The target is a putative acetyltransferase from Bacteroidota.

Target sequence: MGIKRLLNRIQRKIAEYSDSDKKIKYLRKQGMKIGQHCHLETMSFSTEPYLIEIGDHVAIANGTVFITHDGGISCFRDEFPGDDVFGKITIGNNVHIGINCTVLPNTEIGNNCIVGAGSVLRGRYPDDSVIVGNPAKVIMSINTQKFLYRVNPNRLHTEELSDPGKKPIVIKHFTFKKQ

Starting nanobody, numbered sequentially along the chain: AVQLQASGGGFVQPGGSLRLSCAASGFTVSKRIVGWFRQAPGKEREFVSAIVGNGGTLYYADSVKGRFTISRDNSKNTVYLQMNSLRAEDTATYYCARINPLAYTGVGGLEYIQVWGQGTQVTVSS

In silico complex, binder last:
């Protein structure tokens, strides 16, 4: 028992400093349901990752935390001795969750959603939504966001390039004037 | 002052047509992005169509493509939305807006929309 706990802590630590594929492999071993073509920049999927399900083409940025239990019950140990409160989390397909979000228990996010950085998610969010704030709310449709990207003059065709490969293209596009 | 005046809404039967007008003052429509948004009761505002200043490039939401046509009359500083083959799901308040293409938020709301006009109601019902 003690040696198995130590080995799991080591494996988790290795995954934390590894690429997304190794993070996903570890999280699946812990019971988290993860679809295909996902990109995870965090390991913060609660102590109950088996309560979390995410679909295909889900990207989750650094600093985002998933919470599957409510520790506030600890204030009522006399009333509810030995009790815990849990909630599931489900994320659909083709979802981007920005940096430093908090995903609370019982959160459901549909398909084709973008969650803005720093959001606190709770409850149900329909398909095709841009979701922002604390508490996070749908602020517009995904189709509006697609239009905004299409007209954005700073949209560059660089995604498949390395970071050094992007640099000359990006610098050439952004010209800073002398004073 | 910058103003947008949307007009031309009304009651129409399914399959009918309406033309919305957006008269602008305080800026030149051919030098900005001007577009139409709509909001049905209980729903968020959604993009319908836009015309981009230089070159007059036209954009449409998938839900209206082939049925709606955006156009511009630069001499009147006015943008139009011709709505054909109207359906019940097109029932909404339609808003005209000037759009900031340099707003860089995947999370932004109204900062993309610099100026809203008053809405004009479109009701499609038999």
């Amino acid at each position: 028992m003690g040696i198995k706990r130590l080995l799991n802590r080591i494996q988790r630590k290795i995954a934390e400093y590894s690429d997304s594929d190794k993070k996903i492999k570890y999280l699946r071993k812990q019971g988290m349901k993860i679809g295909q073509h996902c990109h995870l920049e965090t390991m913060s999927f609660s102590t109950e990752p088996y309560l979390i399900e995410i679909g295909d083409h889900v990207a989750i940025a650094n600093g985002t935390v998933f919470i599957t239990h409510d520790g506030g019950i600890s204030c009522f140990r006399d009333e509810f001795p030995g009790d815990d409160v849990f909630g599931k989390i489900t994320i659909g397909n083709n979802v981007h969750i920005g940096i430093n979000c908090t995903v609370l228990p019982n959160t459901e996010i549909g398909n084709n959603c973008i969650v803005g950085a720093g959001s606190v998610l709770r409850g149900r969010y329909p398909d095709d939504s841009v979701i922002v704030g604390n508490p996070a709310k749908v602020i517009m449709s995904i189709n509006t966001q697609k239009f905004l990207y299409r007209v954005n003059p700073n949209r560059l065709h660089t995604e498949e390039l390395s970071d050094p490969g992007k640099k000359p293209i990006v610098i050439k596009h952004f010209t800073f004037k002398k004073q | 002052a910058v103003q947008l005046q949307a007009s031309g809404g009304g009651f129409v039967q399914p399959g009918g047509s309406l033309r919305l007008s957006c008269a602008a003052s305080g800026f030149t429509v051919s030098k900005r992005i001007v577009g139409w948004f709509r909001q049905a009761p209980g729903k968020e505002r959604e993009f319908v169509s836009a015309i981009v200043g230089n070159g007059g490039t036209l954009y449409y939401a998938d839900s209206v493509k082939g049925r709606f046509t955006i156009s511009r009359d630069n001499s009147k500083n006015t943008v139009y939305l011709q709505m054909n083959s109207l359906r019940a799901e097109d029932t909404a308040t339609y808003y005209c807006a000037r759009i900031n293409p340099l707003a860089y938020t995947g999370v932004g709301g109204l900062e993309y929309i610099q100026v809203w006009g008053q809405g004009t109601q479109v009701t499609v019902s038999s």

All structures and binding effects described here are computed, not measured.

## Variant 1: I99→V

The predicted affinity improves with I99→V, in the binder's CDR3. Both side chains rest against target F147, while nearby binder P101 gains contact with target P153. The smaller valine may let the loop settle closer without giving up a hydrophobic contact. This variant becomes the reference, the design that further swaps build on and are compared with.

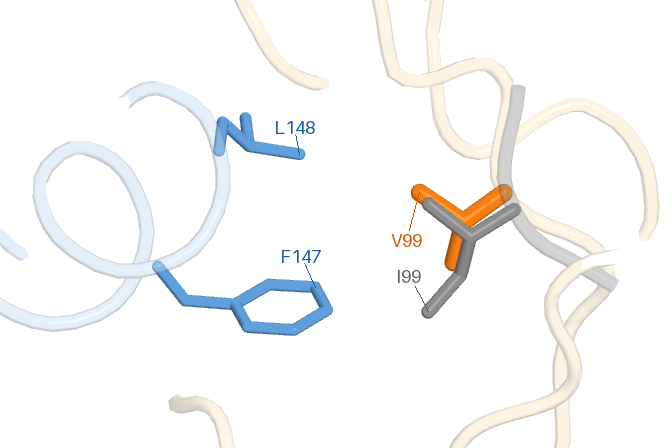
I99→V beside target F147 and L148, with the old side chain in gray, the new one in orange and target residues in blue. The close-ups each come from a single predicted structure, whose polar contacts are dashed; the text follows the consensus of the predictions, so the two can differ.

## Variant 2: L102→D

L102→D, also in CDR3, is predicted to improve binding. Leucine lies against target P153, whereas aspartate only grazes it. The pose shifts: binder Y104 moves its hydrogen bond from target N154 to Q145 and settles against L148, and binder E44 reaches target I139. The benefit seems to come from this rearrangement, and the swap joins the reference.

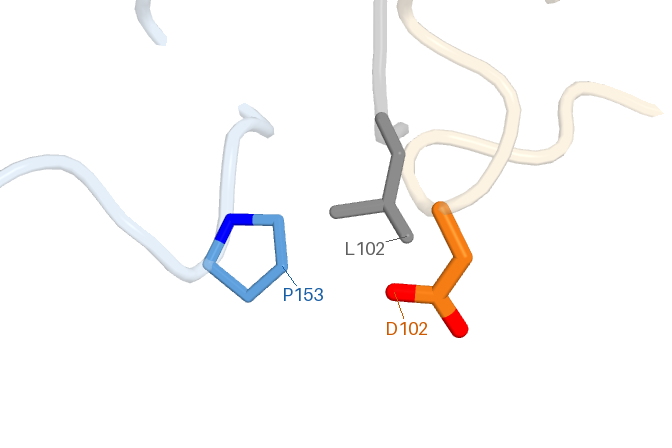
L102→D near target P153, with the old binder laid onto the new pose.

## Variant 3: Y104→T

With Y104→T in CDR3, predicted recognition of the target is poorer than in the reference. Tyrosine hydrogen-bonds to target Q145 and covers L148, but the short threonine merely brushes N154. A new backbone hydrogen bond from binder G108 to target Q145 apparently cannot compensate, so tyrosine stays.

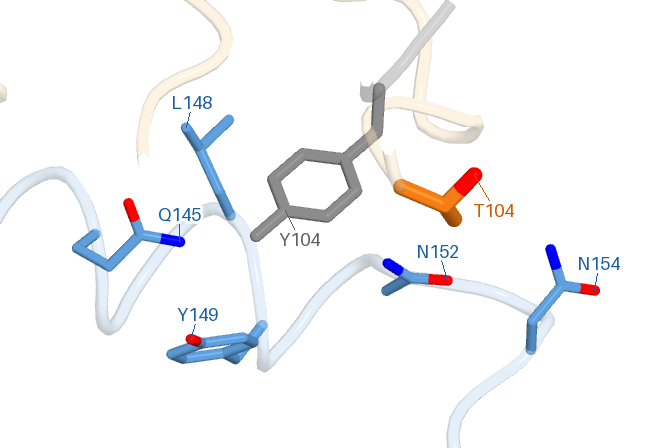
Y104→T with target Q145, L148 and N154.

## Variant 4: G109→L

G109→L, in CDR3, renders the modelled binder far less sticky toward the target. Leucine presses against target M140, which glycine hardly reaches, but the pose shifts. Binder Y104 loses target Q145 and L148, and binder V107 loses target I114. The added bulk seems to displace the loop, and the swap is dropped.

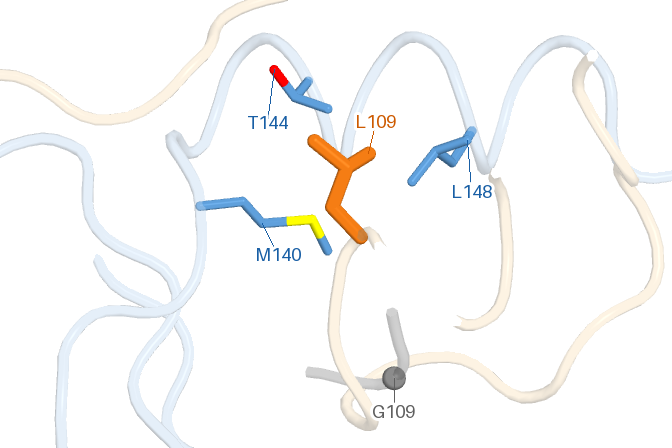
G109→L near target M140, T144 and L148, with the old binder laid onto the new pose.

## Variant 5: Y104→R

With Y104→R included, the binder is expected to underperform the reference. Arginine finds no stable partner in place of target Q145 and L148, and binder Y112 loses target M140, although the binder's G108 backbone bonds to Q145. Length and hydrogen-bonding groups appear to be no substitute for the aromatic ring. The reference keeps Y104.

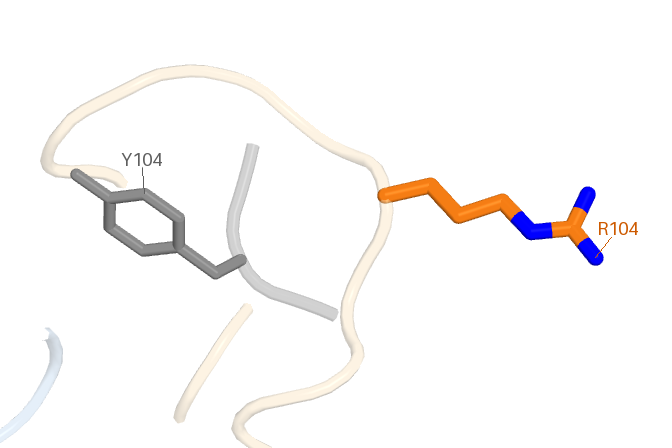
Y104→R, with the old binder laid onto the new pose and no target residue close enough to draw.

## Variant 6: Y112→R

Y112→R, in CDR3, greatly weakens predicted binding. Tyrosine sits on target M140 and L148, while arginine only skims M140 and Q145. In the shifted pose, binder T105 meets target Q145, but binder Y104 loses its partners and binder E44 leaves target I139. A charged group probably suits this hydrophobic patch poorly. The reference is unchanged.

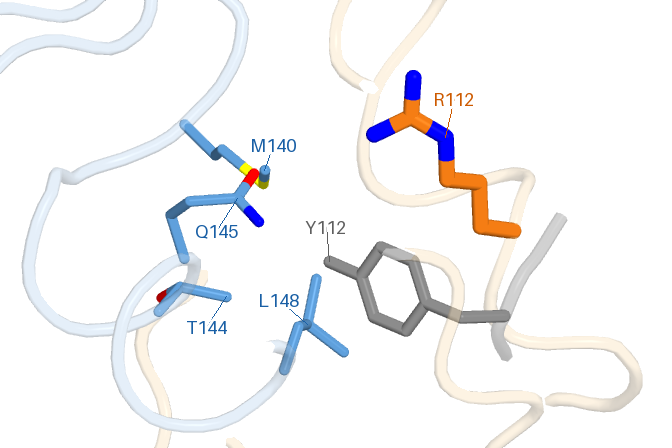
Y112→R with target M140, Q145 and L148.

## Variant 7: G108→I

Predicted affinity declines sharply with G108→I in CDR3. Glycine lies lightly against target V130, V132, I139 and Q145, yet isoleucine makes no lasting contact. The binder's P101 backbone gains a hydrogen bond to target N152, but binder Y104 loses its partners and binder D62 loses its salt bridge to target K146. There may be too little room for a branched side chain, and glycine stays.

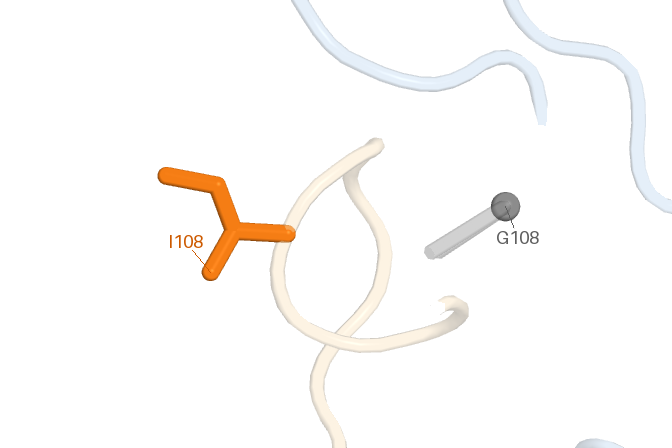
G108→I, with the old binder laid onto the new pose and no target residue within drawing range.

## Variant 8: V107→F

V107→F, in CDR3, is expected to impair binding. Valine nestles against target I114 and G116, whereas phenylalanine lands on A117, and binder Y112 comes away from target M140 and L148. Both side chains are hydrophobic, so size or shape is the likely problem. Valine is kept.

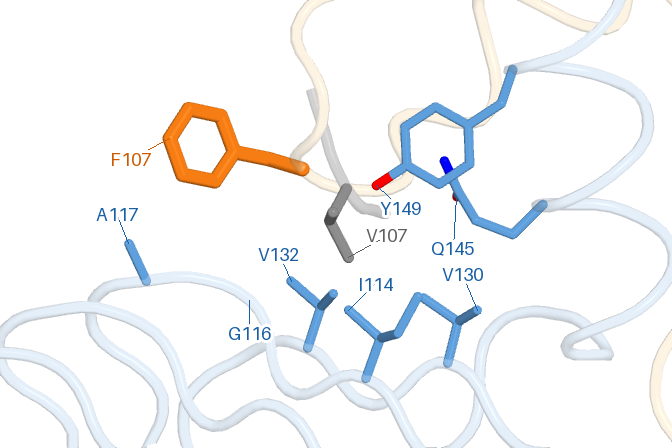
V107→F with target I114, G116 and A117.

## Variant 9: P101→W

In the P101→W variant, computed recognition of the target is far poorer than in the reference. This CDR3 proline contacts target V151 and P153. With tryptophan, the binder cannot be placed reliably, so no new contacts explain the result. Extra bulk or lost loop rigidity could be responsible. Proline stays.

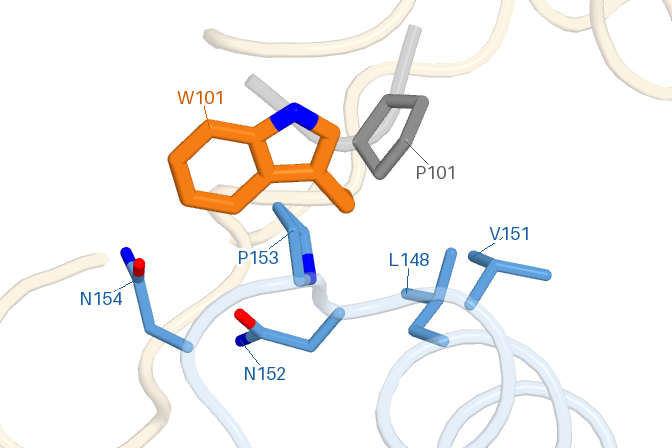
P101→W near target V151, N152 and P153.

## Variant 10: Y112→A

Y112→A is predicted to make the binder stickier toward the target. Alanine gives up tyrosine's packing on target M140 and L148, keeping only a faint touch on L148. Its binder neighbours step in: L110 covers M140, I113 covers L148, and the G108 backbone hydrogen-bonds to target Q145. Unlike arginine, a small nonpolar residue seems to let the loop repack over this patch. This variant becomes the reference.

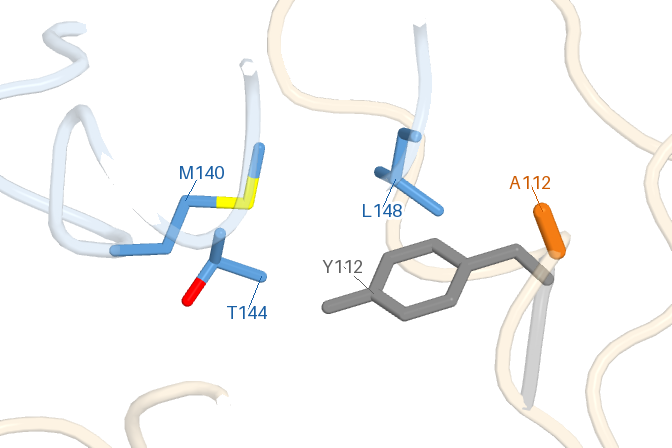
Y112→A with target M140, T144 and L148.

## Variant 11: L58→T

A binder carrying L58→T is expected to track the reference closely. Neither residue at this CDR2 position holds a contact with the target, which probably explains why the change in polarity matters little. The swap is not kept.

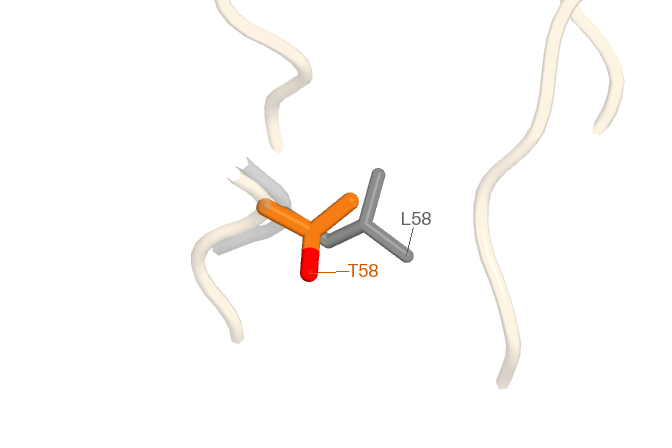
L58→T, with no target residue near enough to draw.

## Variant 12: N54→S

N54→S, also in CDR2, leaves predicted binding essentially unchanged. One small polar residue replaces another, and neither engages the target consistently. The reference retains N54.

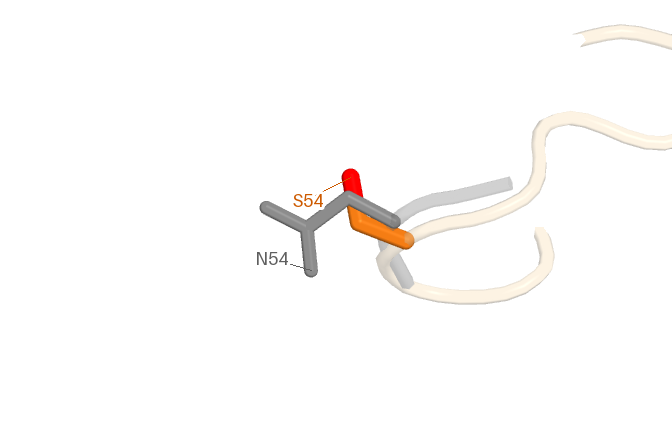
N54→S, with no target residue in drawing range.

## Variant 13: Y59→S

Predicted affinity shows no real departure from the reference with Y59→S in CDR2. Tyrosine leans on target R150 and V151, while serine hydrogen-bonds to R150 instead. The polar contact may roughly repay the lost packing. Y59 remains.

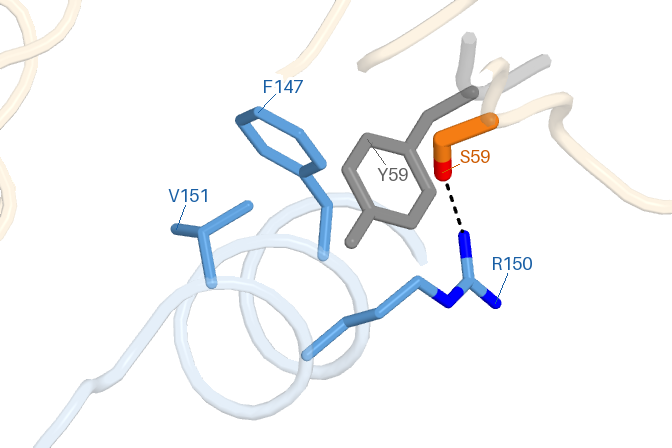
Y59→S with target F147, R150 and V151.

## Variant 14: G108→H

G108→H is predicted to impair binding severely. Histidine packs against target V132, and binder Y104 gains target N152, but the backbone hydrogen bond from position 108 to target Q145 disappears. As with isoleucine, a bulky side chain probably keeps the loop from lying close. The swap is dropped.

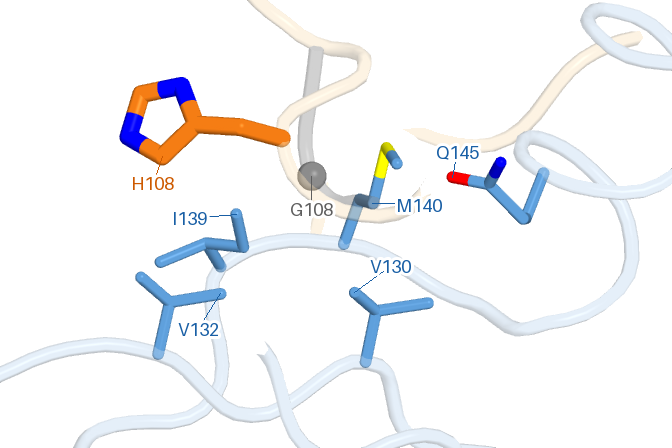
G108→H with target V130, V132 and Q145.

## Variant 15: Y59→K

With Y59→K, modelled recognition of the target is far poorer than in the reference. Tyrosine contacts target R150 and V151, but the lysine variant yields no trustworthy pose to compare. Since serine is tolerated, losing the ring is unlikely to be the whole cause. Repulsion between lysine and the target's positively charged R150 is plausible. Tyrosine stays.

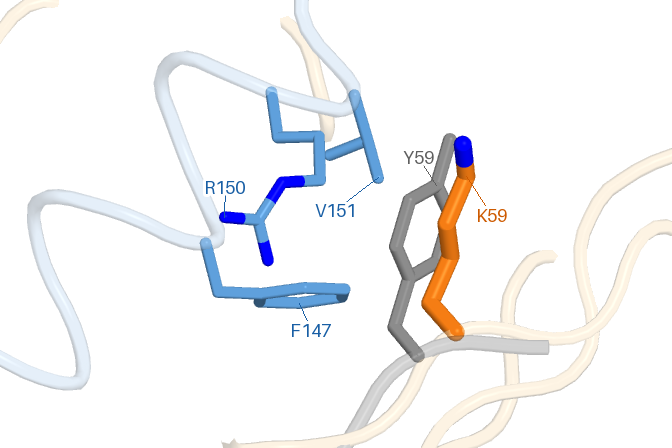
Y59→K near target F147, R150 and V151.

## Variant 16: G55→E

G55→E, in CDR2, leaves the modelled binder about as sticky as before. Neither residue makes a persistent target contact, so this position seems able to absorb both size and charge. The swap is not carried forward.

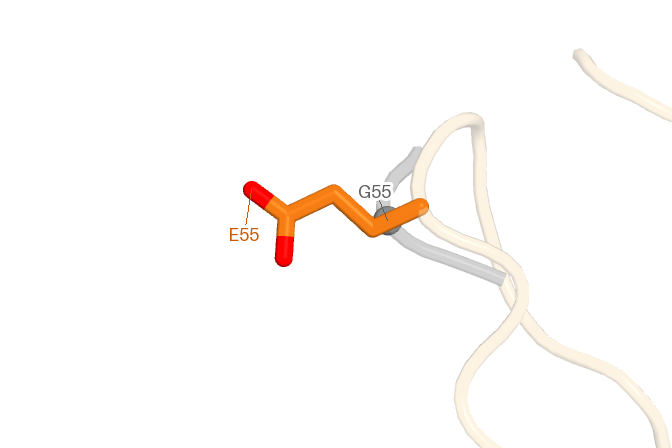
G55→E, with no target residue close enough to show.

## Variant 17: G108→Y

With G108→Y included, the binder is expected to fall far short of the reference. Tyrosine packs against target I114, G116, V130 and Q145, and binder A112 gains target L148, but the backbone hydrogen bond to Q145 is gone. Binder E44, Y104 and V107 also lose target I139, L148 and G116, respectively. The ring appears to win its own contacts at the expense of the wider interface, and glycine stays.

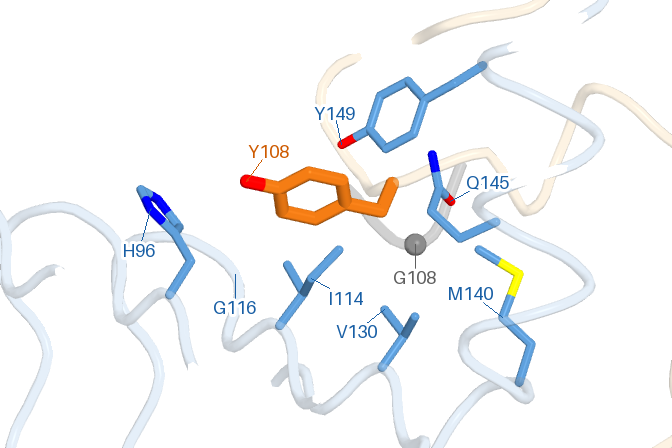
G108→Y with target I114, G116, V130 and Q145.

## The resulting design

The best design is variant 10, which combines I99→V, L102→D and Y112→A and is predicted to bind far better than the start. Its interface is modelled with confidence.

Final sequence: AVQLQASGGGFVQPGGSLRLSCAASGFTVSKRIVGWFRQAPGKEREFVSAIVGNGGTLYYADSVKGRFTISRDNSKNTVYLQMNSLRAEDTATYYCARVNPDAYTGVGGLEAIQVWGQGTQVTVSS

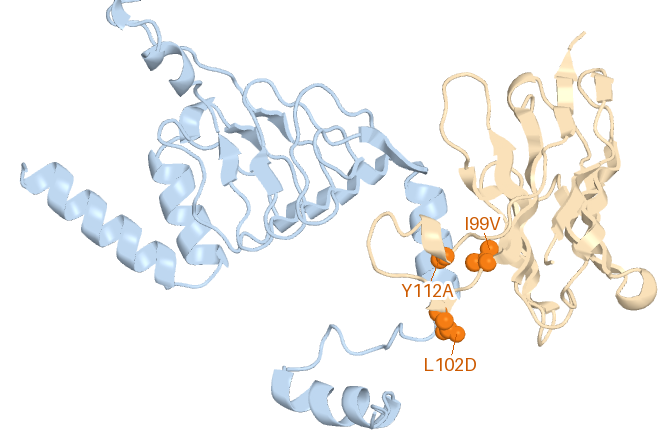
The final complex, with the target in pale blue, the binder in pale orange and the side chains that differ from the start as orange spheres.

## What this target wants

The predictions favor hydrophobic cover along the target's helix and neighbouring strands. Binder F47, A50 and V99 meet target F147; binder I33, Y59 and P101 meet target V151; and binder L110 and I113 cover target M140 and L148. Polar contacts complete the fit: binder D62 pairs with target K146, the binder's F47 backbone bonds to target T144, and binder Y104 and the G108 backbone bond to target Q145.

In CDR3, the predictions favor tyrosine at 104, proline at 101, glycine at 108 and 109, compact valines at 99 and 107, aspartate over leucine at 102, and a small alanine at 112. CDR2 positions 54, 55 and 58 tolerate the swaps tried, and 59 accepts tyrosine or serine.

They argue against bulky replacements at 101 and 107 to 109, threonine at 104, and positive charge at 59, 104 or 112. Here, a small side chain that lets its neighbours settle often fares better in prediction than a large one that makes contacts of its own.